The starting design was a 119-residue nanobody that sat against the strands and adjoining loops of its target, a bacterial DNA-binding protein. All structures and binding changes described here were predicted by computation, not observed in experiments.

Target sequence: MTKTITFNELRRIKDSLPDGSMHRIADELNVTTQTVRNYFGGSNYSFGKNCGLHIEPGPDGGIVVLDNTQIYDMAIRILEEENKK

Starting design: EVQLVESGGGLVQPGGSLTLSCAASGFTVSDNFMAWYRQAPGKKRELVAGILDSGSTIYMDSVKGRFTISRDNAKNSVYLQMNSLRAEDTAVYYCATILKSYGNFYKVWGQGTLVTVSS

A model of the two together, with the target as the first chain:
């Protein structure tokens, strides 16, 4: 019911994405590239609720509760494609 | 009705062990983030250990290697195995989760169980 991930893991996913992945995700989901960038955490994770994420204090940078998983799911799919190469 | 009920707290000597239990009702443990928090007198409540919906676990640095969080999906319960206990582990321990209702996330707490580590 509630999808959760650590902040450090979400950041690791972002850092592992190939060049162009933010644009690809944006195009697939019909959202702006900036929306995708904001989702993966600008310096404003203290305002994560305003970016569609909810953050609780805790280990590993905190617990991120994902309200919408579409961007996350696309990122995971892209990484899985890279690992099959 | 959502409810979390902790048990298993008590008095132990330094170096001892305890197992805390948390029985959940009104939601499915395996579908949600479950955590143990603790609060010592005069201190902020802090996350001790968590188990994500994926089954991945996290621990605060001071308890790594000593505490283990686990869940039993058939009993809809979460456990905290505490080994090598120290005086600094003395606190009220709370079971907690984060649920969503009407578009809002909210934390649910149990009543807590006291763990005292003393000679």
């Amino acid at each position: 019911m509630t999808k959760t991930i650590t902040f450090n893991e979400l950041r690791r996913i972002k850092d592992s994405l190939p060049d162009g992945s933010m644009h690809r995700i944006a195009d697939e989901l019909n959202v702006t590239t900036q929306t995708v960038r904001n989702y993966f955490g600008g310096s404003n994770y203290s305002f994560g609720k305003n970016c569609g994420l909810h953050i609780e204090p805790g280990p590993d940078g905190g617990i991120v509760v994902l309200d919408n998983t579409q961007i996350y799911d696309m990122a995971i799919r892209i990484l899985e494609e890279e690992n099959k190469k | 009705e959502v409810q979390l009920v902790e048990s298993g707290g008590g008095l132990v000597q330094p170096g001892g062990s305890l197992t805390l239990s948390c029985a959940a009702s009104g939601f499915t443990v395996s579908d949600n983030f479950m955590a143990w928090y603790r609060q010592a007198p005069g201190k902020k409540r802090e996350l001790v250990a968590g188990i994500l919906d994926s089954g991945s676990t996290i621990y605060m640095d001071s308890v790594k290697g000593r505490f283990t969080i686990s869940r039993d999906n058939a009993k809809n319960s979460v456990y905290l195995q505490m080994n090598s206990l120290r005086a600094e582990d003395t606190a009220v321990y709370y079971c907690a989760t984060i649920l969503k209702s009407y578009g809002n996330f909210y934390k649910v707490w149990g009543q807590g169980t006291l763990v005292t580590v003393s000679s």

Residues are numbered sequentially along each chain, not by an antibody scheme. All three of the binder's complementarity-determining loops (CDRs) met the target. In CDR1, D31 lay against target M1, D31 and N32 hydrogen-bonded to target T2, and F33 rested on target T4 and I63. In CDR2, L52 covered target T4 and I5, D53 touched target K3 and hydrogen-bonded to target T4, and I58 met target P59 and I63. Framework residue L47 also touched that proline. In CDR3, I98 and F105 lay around target V65, while K100 and K107 formed salt bridges with target D67 and E56, respectively.

The first design made three changes to the binder: D31I, L52Q and L99S. The predicted outcome for binding was a decline. Glutamine put a polar amide where leucine had covered target T4 and I5, which may have weakened a nonpolar contact. The design could not be placed reliably on the target, however, so the cause remained open.

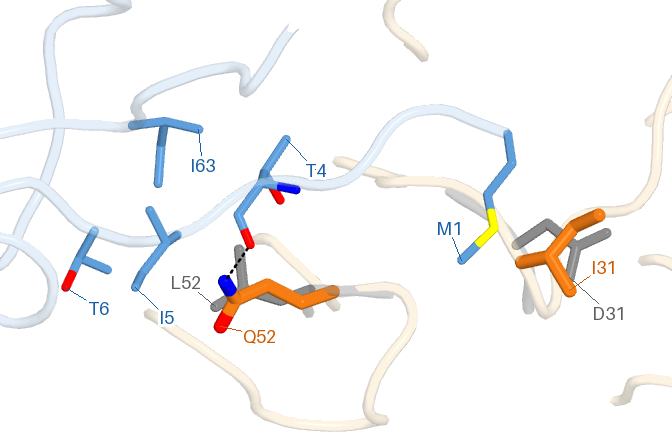
L52Q and D31I near target M1, T4, I5 and I63, with old side chains in gray, new ones in orange and target residues in blue. Each close-up shows one of several predicted models, with close polar atoms joined by dashes; some don't hold up in repeat predictions, and the text doesn't count them.

In the predictions, L52R, I58V and Y59V together appeared to compromise binding. Arginine brought a charge to the position beside target I5, and valine shortened the side chain that had reached target P59 and I63. Either could have loosened the fit, but no dependable structure showed the new contacts.

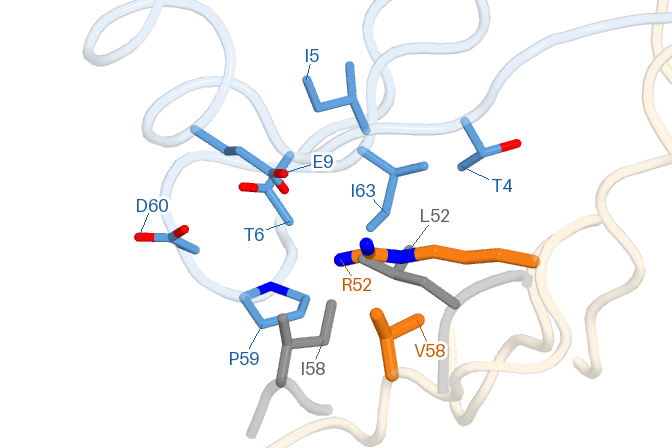
L52R and I58V near target T4, I5, P59 and I63.

With the starting design still the baseline, D31E, D53T and G103S lowered predicted affinity. Binder D53 had hydrogen-bonded to target T4 next to the positive K3, a role that neutral, branched threonine might fill poorly. Binder G103 had made no lasting contact, and the new arrangement was uncertain.

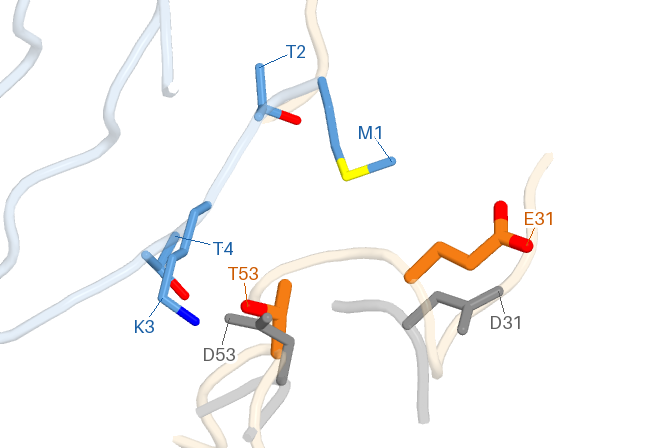
D53T and D31E beside target M1, T2, K3 and T4.

The next design combined F33M, D53E and I58D. The predicted outcome was a steep decline, with no settled binding position. The changes removed the ring from target T4 and I63, lengthened a hydrogen-bonding side chain, and set a charge by nonpolar target P59 and I63. Burying an unpaired carboxylate is costly, although any of the three might have contributed.

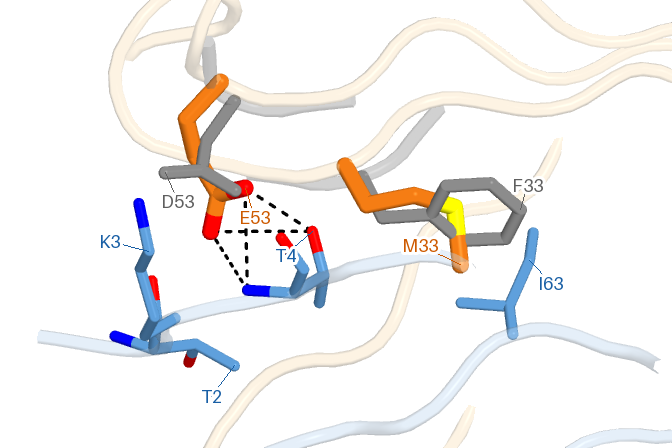
D53E and F33M beside target T2, K3, T4 and I63.

As modelled, N32S with L52F appeared to weaken binding. Serine might have been too short to keep asparagine's hydrogen bond to target T2, and phenylalanine too bulky for leucine's place on target T4 and I5. The structure was too uncertain to distinguish these explanations.

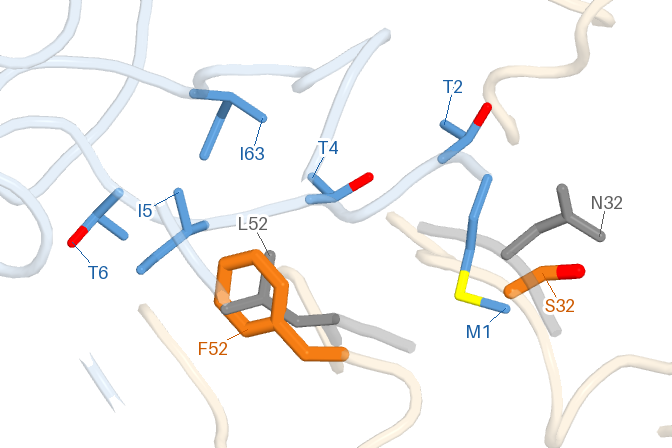
L52F and N32S near target T2, T4, I5 and I63.

Against the starting design, I58Y, Y102D and K107Y greatly raised predicted affinity. Isoleucine at binder position 58 had touched only target P59 and I63. Tyrosine kept both, extended to target T6, G58 and G62, and hydrogen-bonded to the P59 backbone. Glycines leave a loop's backbone exposed, which suits a flat ring tipped with a hydroxyl. Binder position 102 had no stable contact before or after, while Y107 gave up the salt bridge to target E56 and only grazed target I55.

The binder also shifted. Its F33 gained target I55, L52 gained target I63 and M60 reached target G58, while L47 left target P59, I98 left target E56 and F105 left target H54. I58Y was the likeliest source of the gain, though it was not tested alone. All three changes were carried forward in the best design so far.

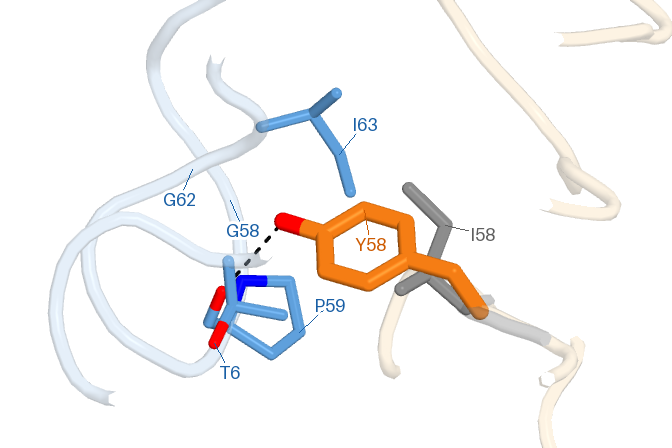
I58Y among target T6, G58, P59, G62 and I63, with the old binder laid onto the new pose.

Two changes were made to this new binder: D31W and Y58F. The predicted outcome was a large decline. Tryptophan still touched target M1, as aspartate had. Phenylalanine kept target P59 and I63 but lost the backbone hydrogen bond and the contacts with target T6, G58 and G62, and binder L52 slipped off target I5. This suggested that tyrosine's hydroxyl helped seat the ring, although D31W may have shared the blame.

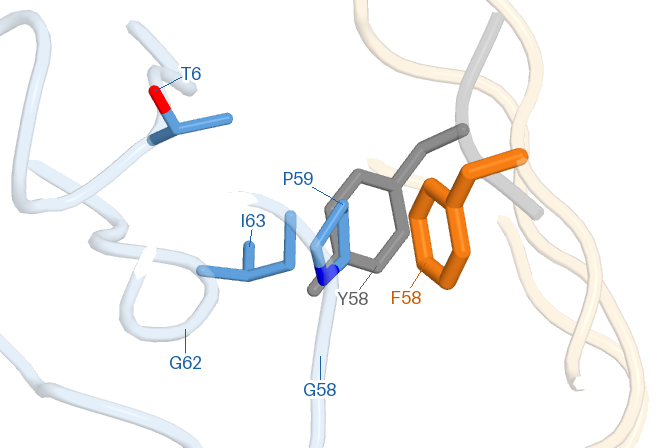
Y58F among target T6, G58, P59, G62 and I63.

In the predictions, F33P, Y58T and G103A appeared to compromise binding severely, leaving no reliable placement. Proline and threonine removed the two rings that had lain against target I63 and probably could not cover the same surface. Alanine may also have disturbed the hydrogen bond from the backbone of binder G103 to target N50.

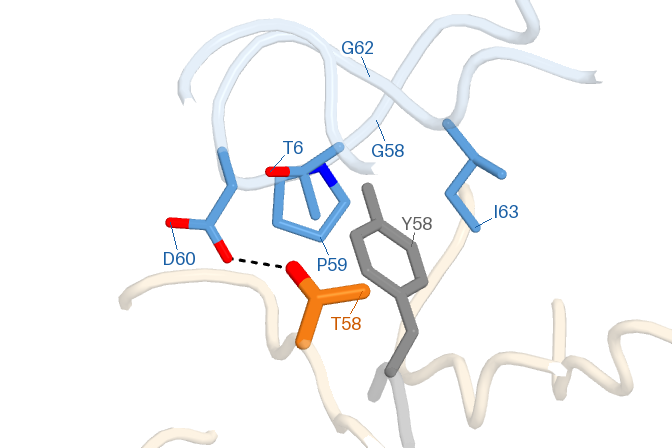
Y58T beside target T6, G58, P59, G62 and I63.

With the best design so far as the baseline, N32V and F105W raised predicted affinity. Valine only brushed target T2, as asparagine had since the shift. Binder F105 had by then lain across target N50 to L53 and V65 to D67. Tryptophan kept most of this patch, exchanged target N50 for T2, and added a hydrogen bond to the backbone of target G52. Its ring has an NH donor that phenylalanine lacks, a plausible reason for the gain, though N32V could have helped.

Elsewhere, binder D31 regained its backbone hydrogen bond with target T2 and F33 reached target V65, while D53 lost a hydrogen bond to target T4 and I98 left target V65. Both changes were kept in the new best design so far.

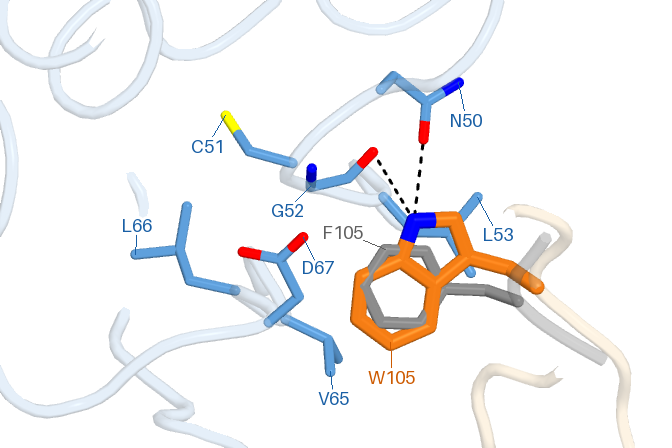
F105W against target N50 to L53 and V65 to D67.

The changes Y58V and W105Y came next, and predicted binding declined sharply. Of tyrosine's partners, valine retained only target P59. Binder Y105 hydrogen-bonded to target D67, but covered less surface than tryptophan and lost the bond to target G52. Binder F33 also left target I55 and V65. Added hydrogen bonds between binder D53 and target T4 apparently did not compensate.

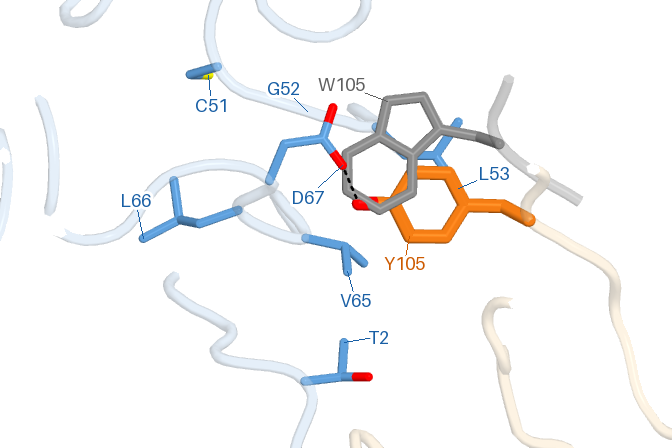
W105Y against target T2, C51 to L53 and V65 to D67.

As modelled, G103D with Y107W appeared to damage binding badly. The old residues had only skimmed target N50 and I55, respectively, and the new ones could not be located with confidence, so contacts did not explain the loss. Glycine may have allowed a CDR3 shape that aspartate disfavored, or tryptophan may have lacked room.

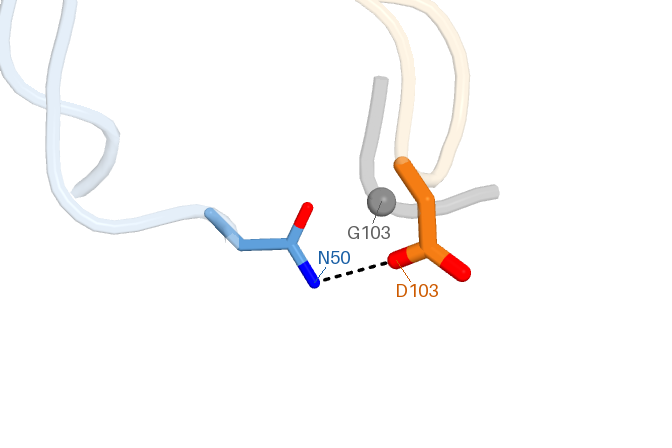
G103D beside target N50.

Relative to the best design so far, D53T and Y58V greatly lowered predicted affinity. Binder D53 had formed a salt bridge with target K3, which threonine could not supply, and valine had neither tyrosine's reach nor its hydroxyl for the target P59 backbone. No trustworthy structure emerged, but CDR2 had plausibly lost two anchors at once.

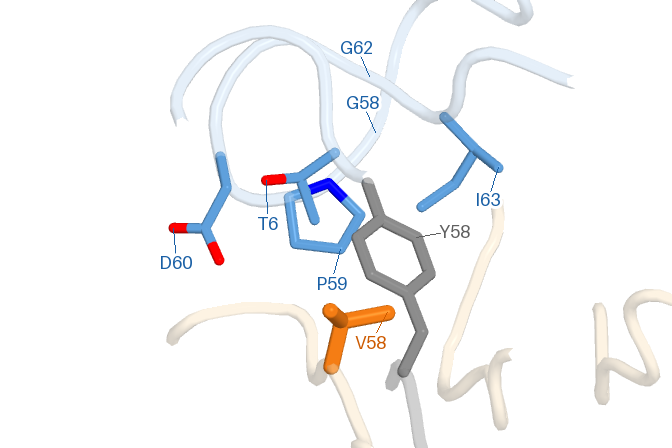
Y58V beside target T6, G58, P59, G62 and I63.

Two changes restored starting residues: Y58I and W105F. The predicted outcome was a large decline. Isoleucine touched just target P59 and I63, phenylalanine lost target T2 and C51, and the hydrogen bonds to the backbone of target P59 and G52 disappeared. Binder D31 also let go of target M1 and T2. Nonpolar contact alone seemed a poor substitute for rings that could also donate hydrogen bonds.

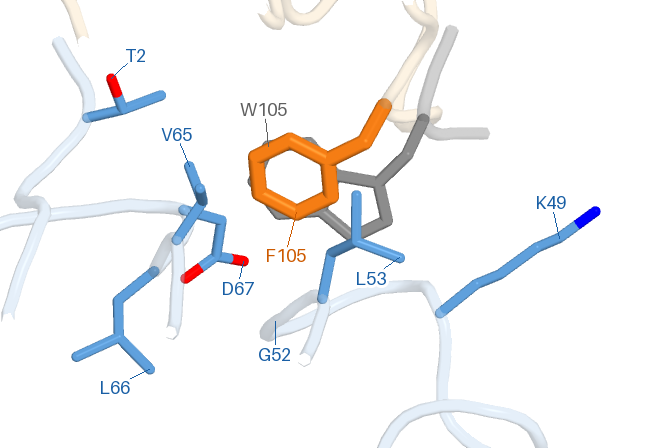
W105F near target T2, G52, L53 and V65 to D67.

In the predictions, D53N with D102N appeared to compromise binding severely, and the binder's position became uncertain. Each change preserved size while removing a negative charge. Since binder D102 had no stable partner, loss of the salt bridge from D53 to target K3 was the simpler explanation, although a longer-range effect of D102 was not excluded.

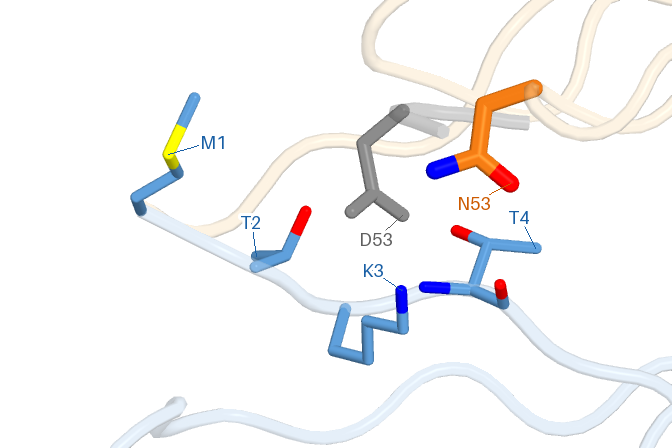
D53N beside target M1, T2, K3 and T4.

Compared with the best design so far, F33I and Y107W lowered predicted affinity steeply. The ring of binder F33 had spanned target T4, I55, I63 and V65, a surface that smaller, branched isoleucine might not bridge. The new contacts were unresolved, and Y107W had already appeared in another weakened design, so it too remained suspect.

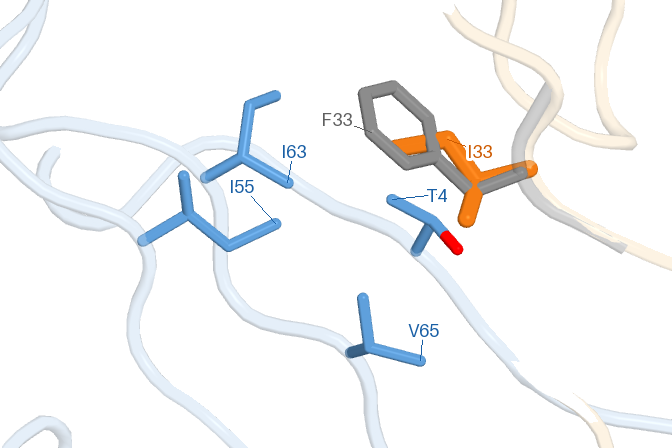
F33I among target T4, I55, I63 and V65, with the variant laid onto the earlier design's pose.

Another design introduced Y58V, K100T and W105H. The predicted outcome was a large decline, without a dependable structure. Binder K100 had paired with target D67 and hydrogen-bonded to the backbone of target N50, and threonine lacked both its charge and its length. Valine and histidine were also smaller than the residues they replaced, so several losses probably added together.

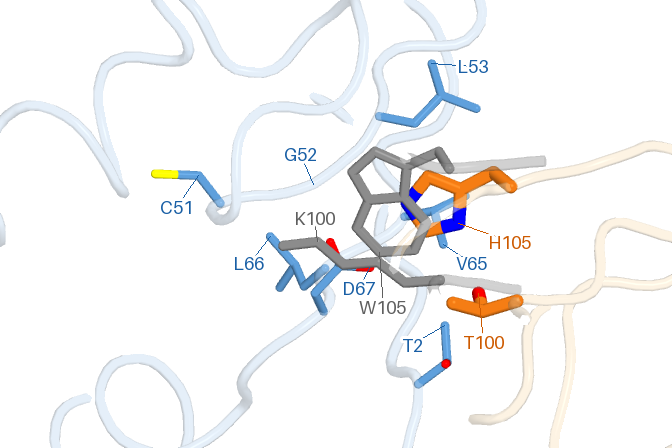
W105H and K100T near target G52, L53, V65 and D67.

As modelled, D53S with Y58E appeared to weaken binding greatly. Serine removed the charge facing target K3. Glutamate offered no ring and, when charged, could not donate a hydrogen bond to the backbone carbonyl of target P59. These were chemical inferences, since the binder found no clear seat.

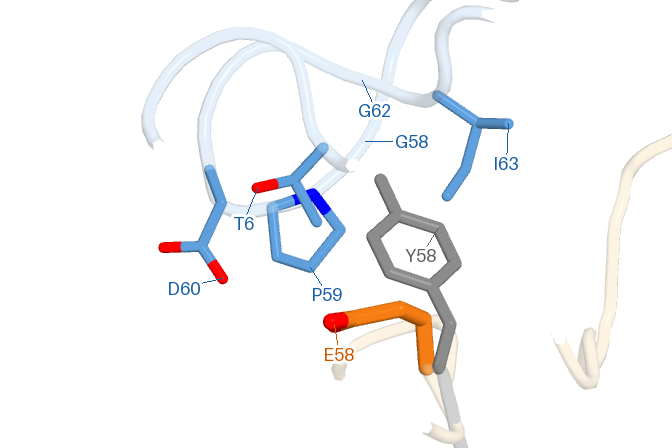
Y58E near target T6, G58, P59, D60 and I63, with the variant laid onto the earlier design's pose.

Against the best design so far, V32Q, L52Y and W105M sharply reduced predicted affinity. Methionine lacked the flat face and NH that tryptophan had presented to target G52, while tyrosine may have crowded leucine's site on target T4, I5 and I63. Binder V32 had made little contact. The modelled complex was too doubtful to apportion the loss.

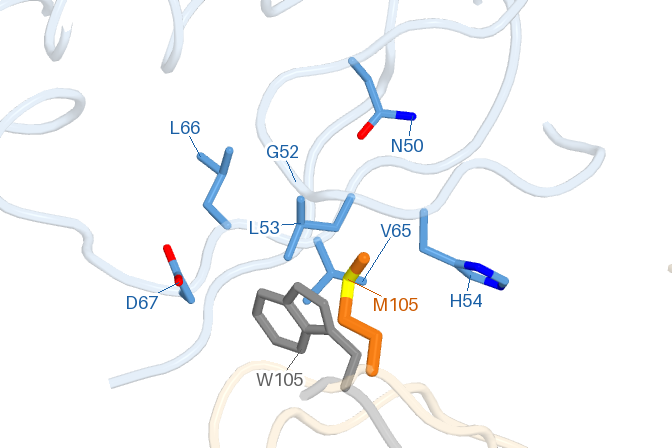
W105M near target G52, L53 and V65 to D67.

The binder was also given V32I, S54D and Y58R. The predicted outcome was a large decline, with no convincing placement. Binder V32 and S54 had only brushed target T2 and K3, respectively, which pointed toward Y58R without isolating it. Arginine can donate hydrogen bonds, but its flexible, charged side chain probably matched the loop around target P59 less well than tyrosine's ring.

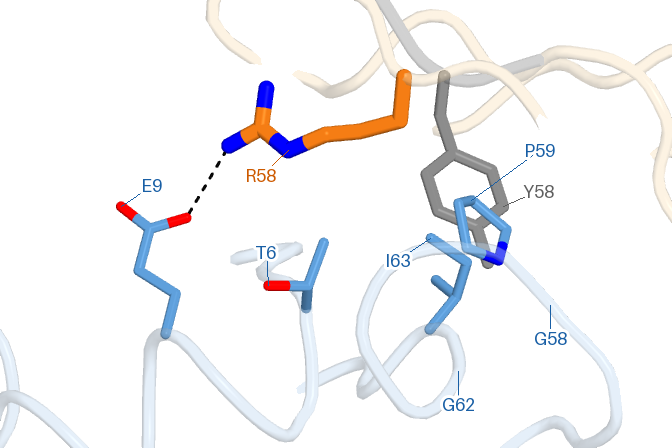
Y58R near target T6, E9, G58, P59, G62 and I63.

The best design overall carried N32V, I58Y, Y102D, F105W and K107Y. It was predicted to bind far better than the starting design, and its interface was modelled with confidence.

Final design: EVQLVESGGGLVQPGGSLTLSCAASGFTVSDVFMAWYRQAPGKKRELVAGILDSGSTYYMDSVKGRFTISRDNAKNSVYLQMNSLRAEDTAVYYCATILKSDGNWYYVWGQGTLVTVSS

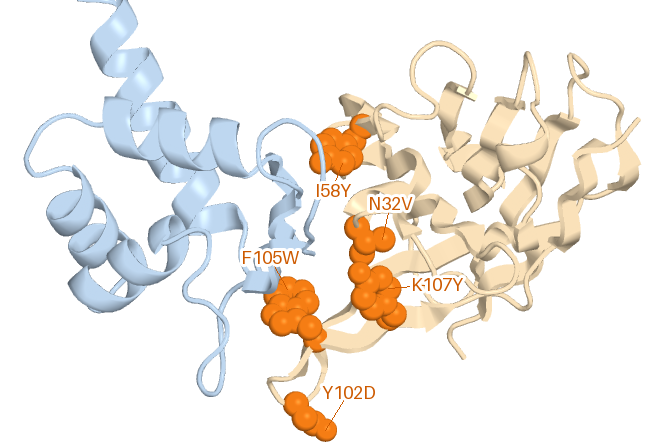
The whole final complex, with the target in pale blue, the binder in pale orange and side chains that differ from the start as orange spheres.

For this target, the predictions favored two aromatic residues that each covered a broad patch and hydrogen-bonded to exposed backbone: tyrosine at binder position 58, against target P59, and tryptophan at 105, against target G52. They also favored a nonpolar core, with binder F33 and L52 around target T4 and I63, and I98 on target L53 and I55. Complementary charges completed the fit, with aspartate at binder position 53 facing target K3 and lysine at 100 facing target D67, while the backbone of D31 paired with target T2. Binder V32, D102 and Y107 made little contact, and their individual value was not established.

The predictions disfavored designs that replaced Y58 or W105, even with other aromatics, removed the ring of F33, made L52 polar or bulkier, or altered the charge or length of D53. Because changes always came in groups, these preferences were best supported where different designs agreed, above all at binder positions 53, 58 and 105.